The target is diguanylate cyclase from Pseudomonas.

Target sequence: MALLMLDIDRFKLINDNWGHSTGDEVLKHLATLCSALVRPQDLMARYGGEEFCVLMPGIGIEQASVMAETLRAAVAQSVCLPNPQTMLSTAPSPEVRLTISIGVAELLQDDCHSLEELVARADRRLYAAKQNGRNQVVADDALVAMRQT

Starting minibinder sequence: MSYFFNIIKLKEMIKKYNPELYEKYKDLFEEIIKKGGSATKEELLELIKAHFEQFEYFEEHPEEYEEFLKQ

Here is the predicted structure of the unmutated complex.
Amino acid sequence: MALLMLDIDRFKLINDNWGHSTGDEVLKHLATLCSALVRPQDLMARYGGEEFCVLMPGIGIEQASVMAETLRAAVAQSVCLPNPQTMLSTAPSPEVRLTISIGVAELLQDDCHSLEELVARADRRLYAAKQNGRNQVVADDALVAMRQT
Amino acid sequence: MSYFFNIIKLKEMIKKYNPELYEKYKDLFEEIIKKGGSATKEELLELIKAHFEQFEYFEEHPEEYEEFLKQ
Repeated sequence: MALLMLDIDRFKLINDNWGHSTGDEVLKHLATLCSALVRPQDLMARYGGEEFCVLMPGIGIEQASVMAETLRAAVAQSVCLPNPQTMLSTAPSPEVRLTISIGVAELLQDDCHSLEELVARADRRLYAAKQNGRNQVVADDALVAMRQT
Repeated sequence: MSYFFNIIKLKEMIKKYNPELYEKYKDLFEEIIKKGGSATKEELLELIKAHFEQFEYFEEHPEEYEEFLKQ
């Protein structure tokens, strides 16, 4: 069982520049786009306001990483067309373009001893994806945080 | 289209194929759907458990799993 943890890059900026009604439409856009790409057995759930998870039974870390990259690329290439009557008059564009960052973990290959540990590992890799410059997938602890020293 | 559509599908799948598991988690599904599909950390862990338990059932019942996948 693999888990993807997803977060919308710079979602506060979207809310600040287009307004919260547009931010809600961006959340719906993300959920709709990703739900259309995942398998019938996969579960997509919203978590923590702007975060989402995808549960993927019966696949390993490699296949889960391919799906995560598919989702990332599809979102990066997509355009959200929110309601112009509810966006801020100062909105920079009638269109919203966005990216996501993704952390990927797999229950057995990552040697998780609980579902809590699976979630924590995917979440830590999501944090690393954001620290490494956003708009990317992290599926391996070797890719967690590269620092200048 | 609602971004909680996948949660409704999970609920209906479990209710059809594993009614005892559905009774265990039905209040969880109703609460998350009521909130527009947004889960707390505790609710997310419960969703992961419910999904994992249902797919353990499907491993033991491959005919029902094939039926589910055919829609």

All structures and binding outcomes here were computed, and none has been tested by experiment.

## Design 1: Y3M/N6Q/L10A

In the binder's first helix, Tyr3 touched target Ala31 and hydrogen-bonded to Arg46, Asn6 lay against target Leu43 and Met44, and Leu10 also met Leu43. The Y3M/N6Q/L10A variant was predicted to bind more strongly than the starting design, and its edits were kept.

Met3 spread across target Ala31, Met44, Ala45, Arg46 and Phe52, Gln6 met target Ser35 and Met44, and Ala10 only grazed Leu43. Flexible methionine may suit this largely nonpolar patch better than a rigid ring, though no edit was tested alone.

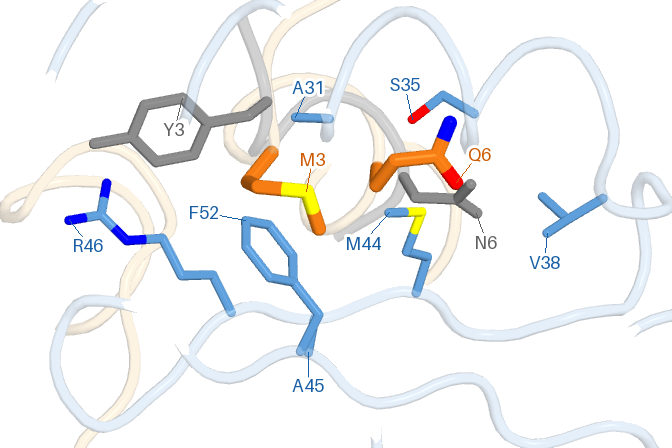
Y3M/N6Q near target Ala31, Met44 and Phe52, with old side chains gray, new ones orange and target residues blue. Each close-up shows one of several predicted models, with close polar atoms joined by dashes; only those that persist from model to model count as bonds in the text.

## Design 2: F52G/F55L/Y65I

Binder Phe52 rested on target Met1, Leu107 and Leu115, Phe55 covered target Gln41 and Pro57, and Tyr65 brushed Gln41. With F52G/F55L/Y65I, the modeled interaction was severely undermined, and the edits were dropped.

No reliable bound structure emerged. Removing three aromatic rings probably cost packing, and glycine may have destabilized the third helix.

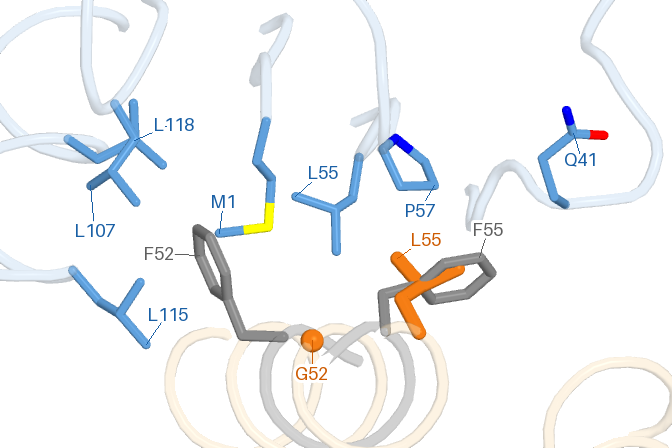
F52G/F55L beside target Met1, Gln41, Pro57 and Leu115.

## Design 3: S38L/T40W/L45D

The binder's loop residues Ser38 and Thr40 skimmed target Arg46 and Tyr47, respectively, while Leu45 leaned on target Val119. With S38L/T40W/L45D installed, the binder was expected to be far inferior to the best design so far, which remained design 1.

Leu38 and Trp40 settled against target Arg46 and Gly48, but Asp45 scarcely reached Val119. Placing a charge beside a nonpolar side chain may have outweighed the added loop contacts.

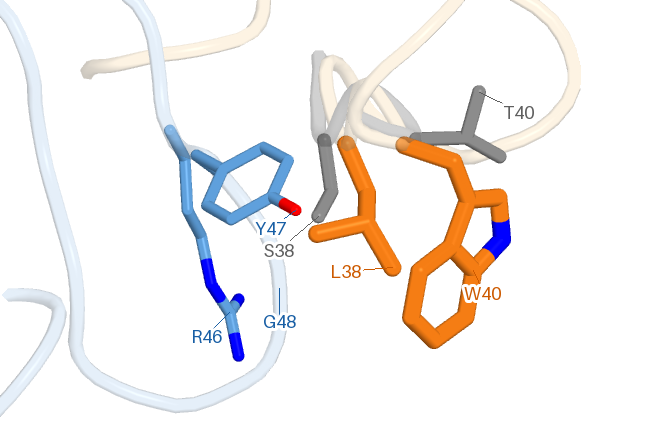
S38L/T40W alongside target Arg46, Tyr47 and Gly48.

## Design 4: M1H/L44A

Binder Met1 lightly touched target Ala31 and Thr32, and Leu44 sat against target Tyr47 and Cys53. Tighter binding was computed for M1H/L44A, making this the best design so far.

His1 grazed Thr32, and Ala44 kept only the Tyr47 contact. Elsewhere, binder Lys9 gained a hydrogen bond to the backbone of target Pro40, Lys49 formed a salt bridge with target Glu116, and Ala39 switched its backbone hydrogen bond from target Arg46 to Gly48. Some packing was lost, but a smaller residue at position 44 may have let the binder settle more comfortably.

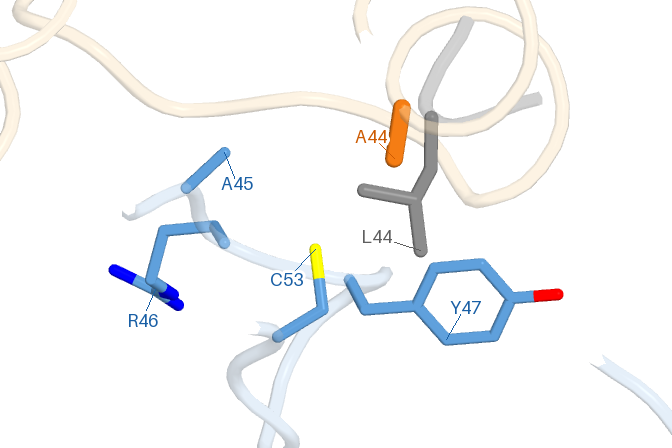
L44A next to target Tyr47 and Cys53.

## Design 5: A10S/H51M

Binder Ala10 just reached target Leu43, while His51 lay on target Leu43 and Leu55 and hydrogen-bonded to the Gln41 backbone. For the A10S/H51M variant, predicted binding was much weaker than that of the best design so far, and it was set aside.

Ser10 made only glancing contacts. Met51 retained both leucines but lost the hydrogen bond, and binder Lys9 lost its own. Nonpolar packing alone may not replace a histidine that also satisfies a polar backbone group.

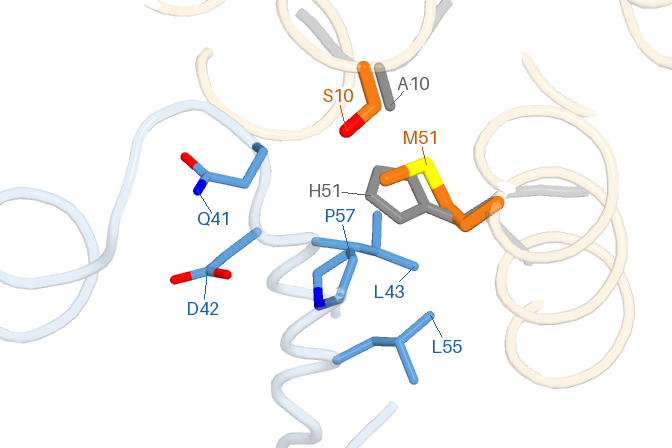
A10S/H51M near target Gln41, Leu43 and Leu55.

## Design 6: K41R/L69F

Binder Lys41 ran along target Tyr47, and Leu69 touched target Gln41. K41R/L69F sharply weakened the predicted interaction, so design 4 stood.

Both contacts survived, and Arg41 added a salt bridge to target Glu51. However, binder Gln6, Ala39 and Leu45 lost their respective contacts with target Met44, Gly48 and Glu116. The larger side chains may have shifted the binder at a cost that one charge pair could not repay.

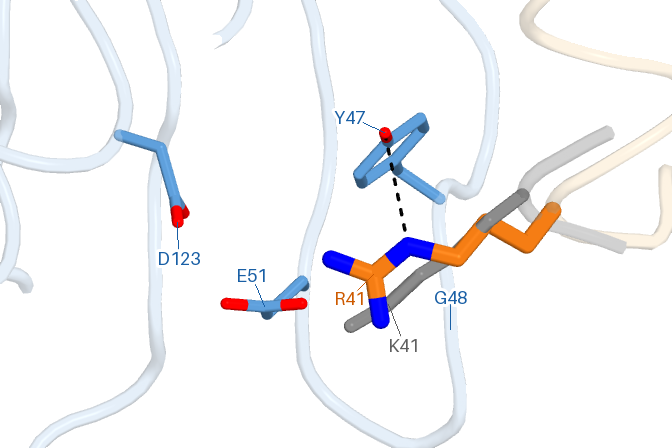
K41R with target Tyr47, Gly48 and Glu51.

## Design 7: K41Y/Y65Q

Binder Lys41, on target Tyr47, changed again, this time with Tyr65, at the fringe of target Gln41. Carrying K41Y/Y65Q, the design was predicted to be a much poorer binder and was discarded.

Tyr41 covered target Tyr47 and Gly48, while Gln65 had no lasting partner. The binder lost its hydrogen bond to Gly48 and its salt bridge to target Glu116, perhaps because accommodating the ring displaced neighboring residues.

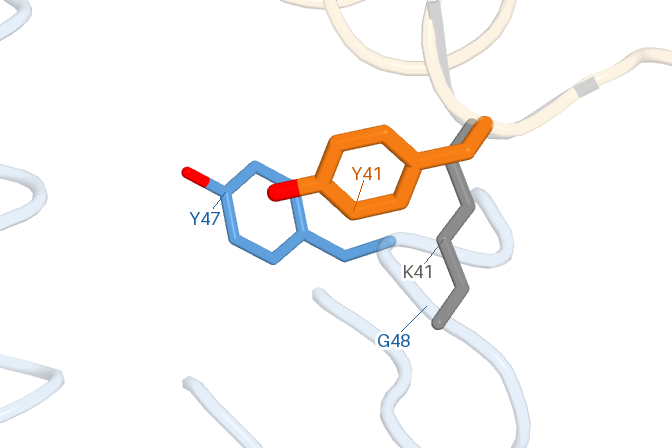
K41Y near target Tyr47 and Gly48, with the old binder overlaid on the new pose.

## Design 8: L45S/F55E

Binder Leu45 now rested against target Glu116, and Phe55 against target Gln41 and Pro57. The calculation for L45S/F55E gave far weaker binding, and neither edit was kept.

The binder could not be placed with confidence. Both edits exchanged nonpolar surface for polar groups, which are costlier to remove from water. As in design 2, losing Phe55 was a plausible contributor.

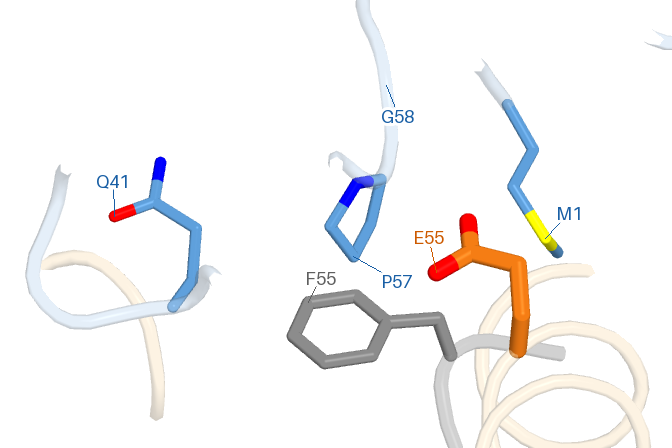
F55E beside target Gln41 and Pro57.

## Design 9: K41H/F68L/L69I

Binder Lys41 contacted target Tyr47, while in the fourth helix Phe68 covered target Pro40 and Gln41, and Leu69 also met Gln41. Binding of the K41H/F68L/L69I variant was modeled as far weaker, leaving design 4 in place.

His41 hydrogen-bonded to the Tyr47 backbone, but Leu68 kept only Gln41 and Ile69 hardly touched the target. Hydrogen bonds to target Pro40 and Gly48 also disappeared. Thinner coverage of the target's Pro40 loop may have contributed.

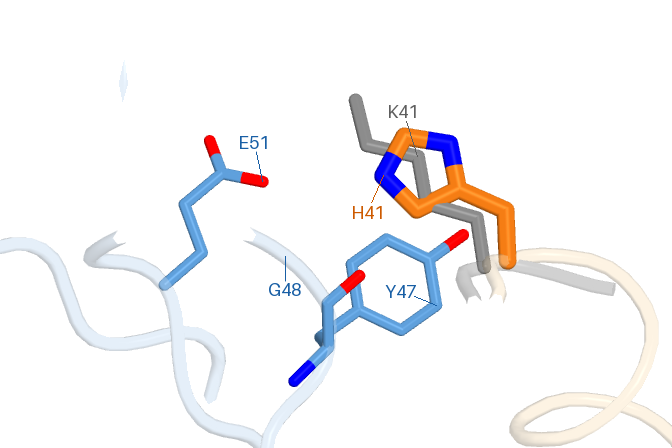
K41H next to target Tyr47, Gly48 and Glu51.

## Design 10: M3T/I7V

Binder Met3 spanned the patch around target Ala31, Met44 and Phe52, and Ile7 brushed target Met44 and Ala45. M3T/I7V left the predicted interaction essentially undisturbed and was not carried forward.

Thr3 held target Ala45, Arg46 and Phe52, while Val7 made no persistent contact. Partial coverage of this patch appeared sufficient.

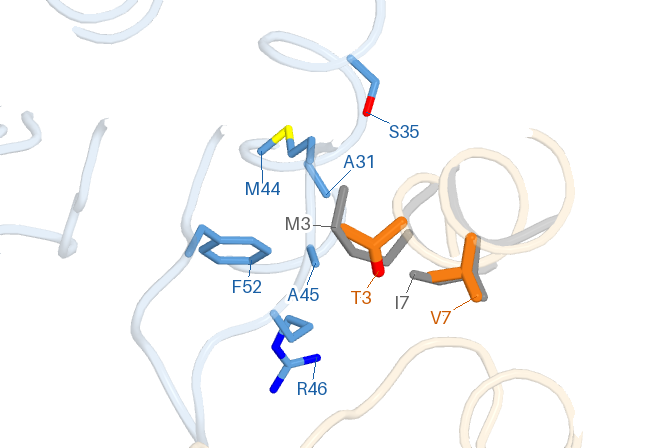
M3T/I7V near target Met44, Ala45, Arg46 and Phe52.

## Design 11: Q6K/H51E

Binder Gln6 lay against target Ser35 and Met44, and His51 combined leucine contacts with its bond to the target's Gln41 backbone. With Q6K/H51E in place, a far inferior binder was predicted, and the edits were abandoned.

Lys6 hydrogen-bonded to the backbone of target Arg39. Glu51 still touched target Leu43 and Leu55, but bonds to target Gln41, Pro40 and Gly48 were gone. Like methionine, charged glutamate cannot donate a side-chain hydrogen bond, a possible common cause in designs 5 and 11.

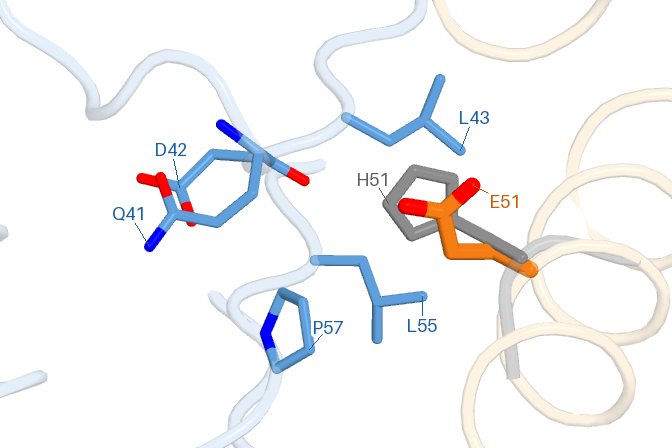
H51E among target Gln41, Leu43 and Leu55.

## Design 12: M3L/G37Q/F68W

Binder Met3 occupied the patch around target Met44, Gly37 skimmed target Arg46, and Phe68 lay over target Pro40 and Gln41. Computed binding for M3L/G37Q/F68W was about unchanged, so design 4 remained the best design so far.

Leu3 touched target Ala31, Met44 and Phe52, Gln37 stayed peripheral, and Trp68 kept Gln41. New hydrogen bonds to the target backbone at Met44, Arg46 and Tyr47 may have offset lost packing and the missing Gly48 bond.

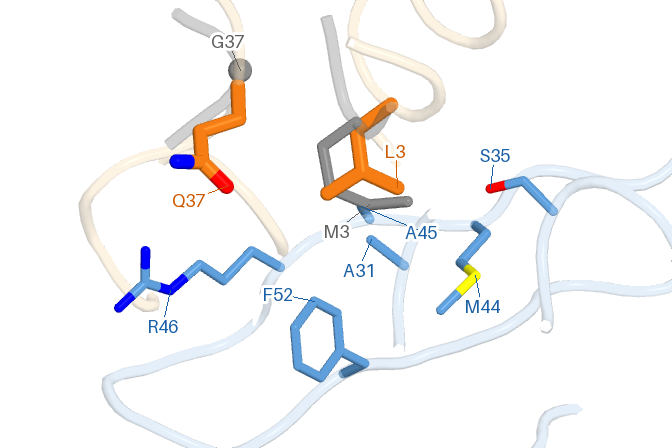
M3L/G37Q beside target Ala31, Met44, Arg46 and Phe52.

## Design 13: I48W/K49N

Binder Ile48 nestled against target Leu55 and Leu115, while Lys49 touched Leu115 and paired with target Glu116. The I48W/K49N variant was expected to bind much more weakly and was not retained.

Trp48 reached target Tyr47, Cys53, Leu55 and Val119 but left Leu115, and Asn49 kept Leu115 without the salt bridge. Binder Phe52 also lost Leu115, suggesting that the bulky indole pushed the helix out of position.

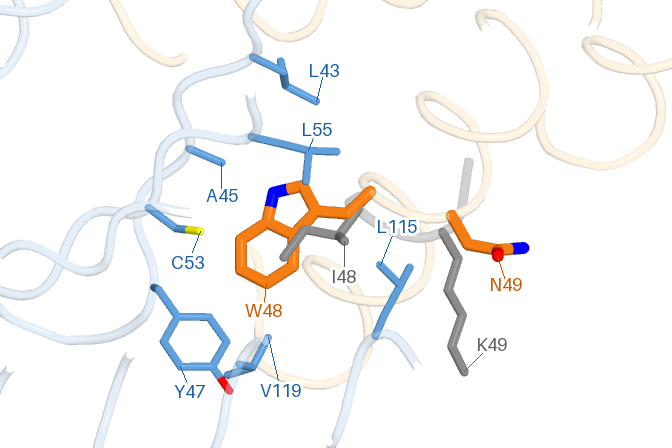
I48W/K49N amid target Tyr47, Cys53, Leu55 and Leu115.

## Design 14: G37S/A39G

In the binder's loop, Gly37 grazed target Arg46, and Ala39 shared a backbone hydrogen bond with target Gly48. Because of G37S/A39G, the modeled interaction was weakened, and the edits were dropped.

Neither new residue held a stable contact, although binder Ser38 gained a bond to the Arg46 backbone. Glycine at position 39 may have made the loop more mobile and costlier to order on binding.

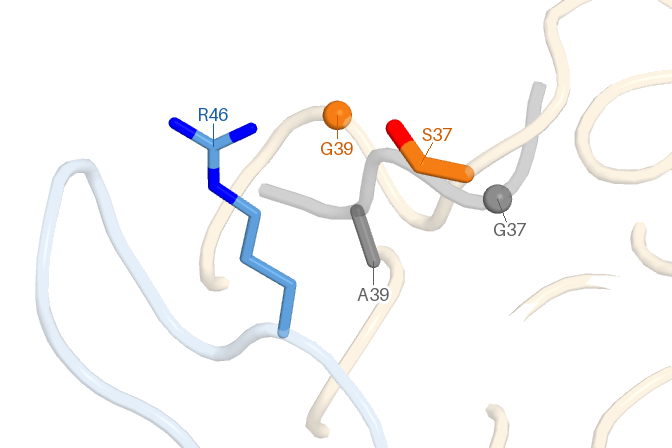
G37S/A39G next to target Arg46.

## Design 15: A39P/F52M

Binder Ala39 was bonded to the backbone of target Gly48, and Phe52 contacted target Met1, Leu107 and Leu115. With A39P/F52M installed, the binder was predicted to be superior and became the best design so far.

Pro39 gave up the hydrogen bond and rested on target Arg46, while Met52 kept only target Met1. Binder Lys41 gained contact with target Gly48 and a salt bridge to Glu51, and Leu45 moved from target Glu116 to Tyr47. Proline may have stiffened the loop, which would fit the opposite result with glycine, though its effect was not separated from that of Met52.

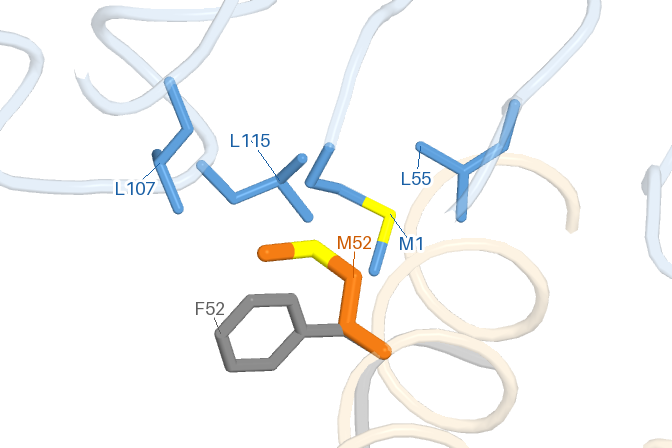
F52M near target Met1, Leu107 and Leu115.

## Design 16: H1M/E30D/I48L

Binder His1 and Glu30 had no consistent target contacts, whereas Ile48 sat against target Cys53, Leu55 and Leu115. Essentially unaltered binding was computed for H1M/E30D/I48L, and the edits were not adopted.

Binder Met1 and Asp30 remained unengaged, and the similarly sized Leu48 preserved isoleucine's contacts. Binder Lys41 lost its salt bridge to target Glu51, suggesting that this pair was dispensable.

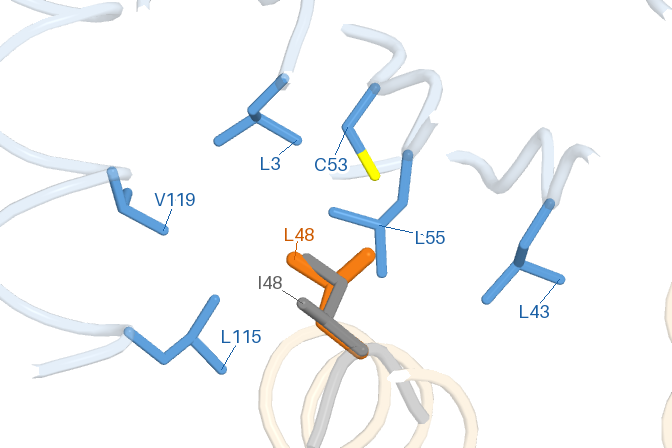
I48L among target Cys53, Leu55 and Leu115.

## What this target wants

Design 15 was the best overall, with far stronger predicted binding than the start. It carried Y3M/N6Q/L10A, M1H/L44A and A39P/F52M.

Final sequence: HSMFFQIIKAKEMIKKYNPELYEKYKDLFEEIIKKGGSPTKEEALELIKAHMEQFEYFEEHPEEYEEFLKQ

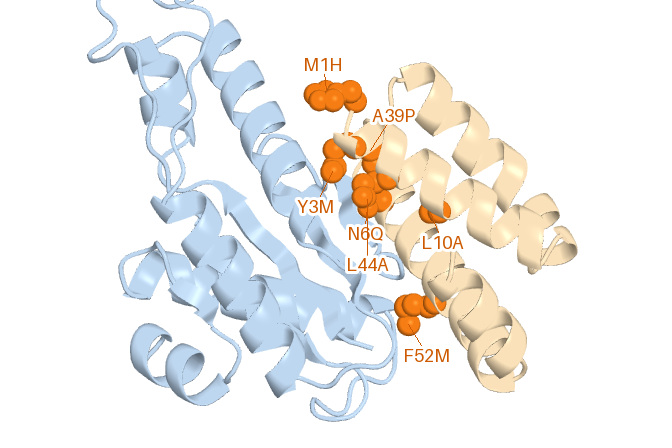
The final complex, with the target pale blue, the binder pale orange and side chains that differ from the start as orange spheres.

Because edits always came in groups, preferences at single positions are inferences. The predictions favored a third helix with a medium aliphatic residue at 48 against target Cys53, Leu55 and Leu115, histidine at 51 bonding to the target's Gln41 backbone, and phenylalanine at 55 over target Gln41 and Pro57. Around them, they favored small Ala44, nonpolar Leu45 and Lys41 along target Tyr47, and a substantial nonpolar side chain at 52.

Elsewhere on the binder, the models favored proline at loop position 39 and accepted methionine, leucine or threonine at 3. Gln6 lay on target Met44, while binder Lys9, Phe68 and Leu69 held the target's Pro40 and Gln41, with tryptophan tolerated at 68.

The predictions argued against designs with glycine at 39 or 52, tryptophan at 48, short polar residues at 45, or the replacements tried for Lys41, His51 and Phe55. Added bulk or a new salt bridge was no guarantee of better predicted binding when contacts elsewhere gave way.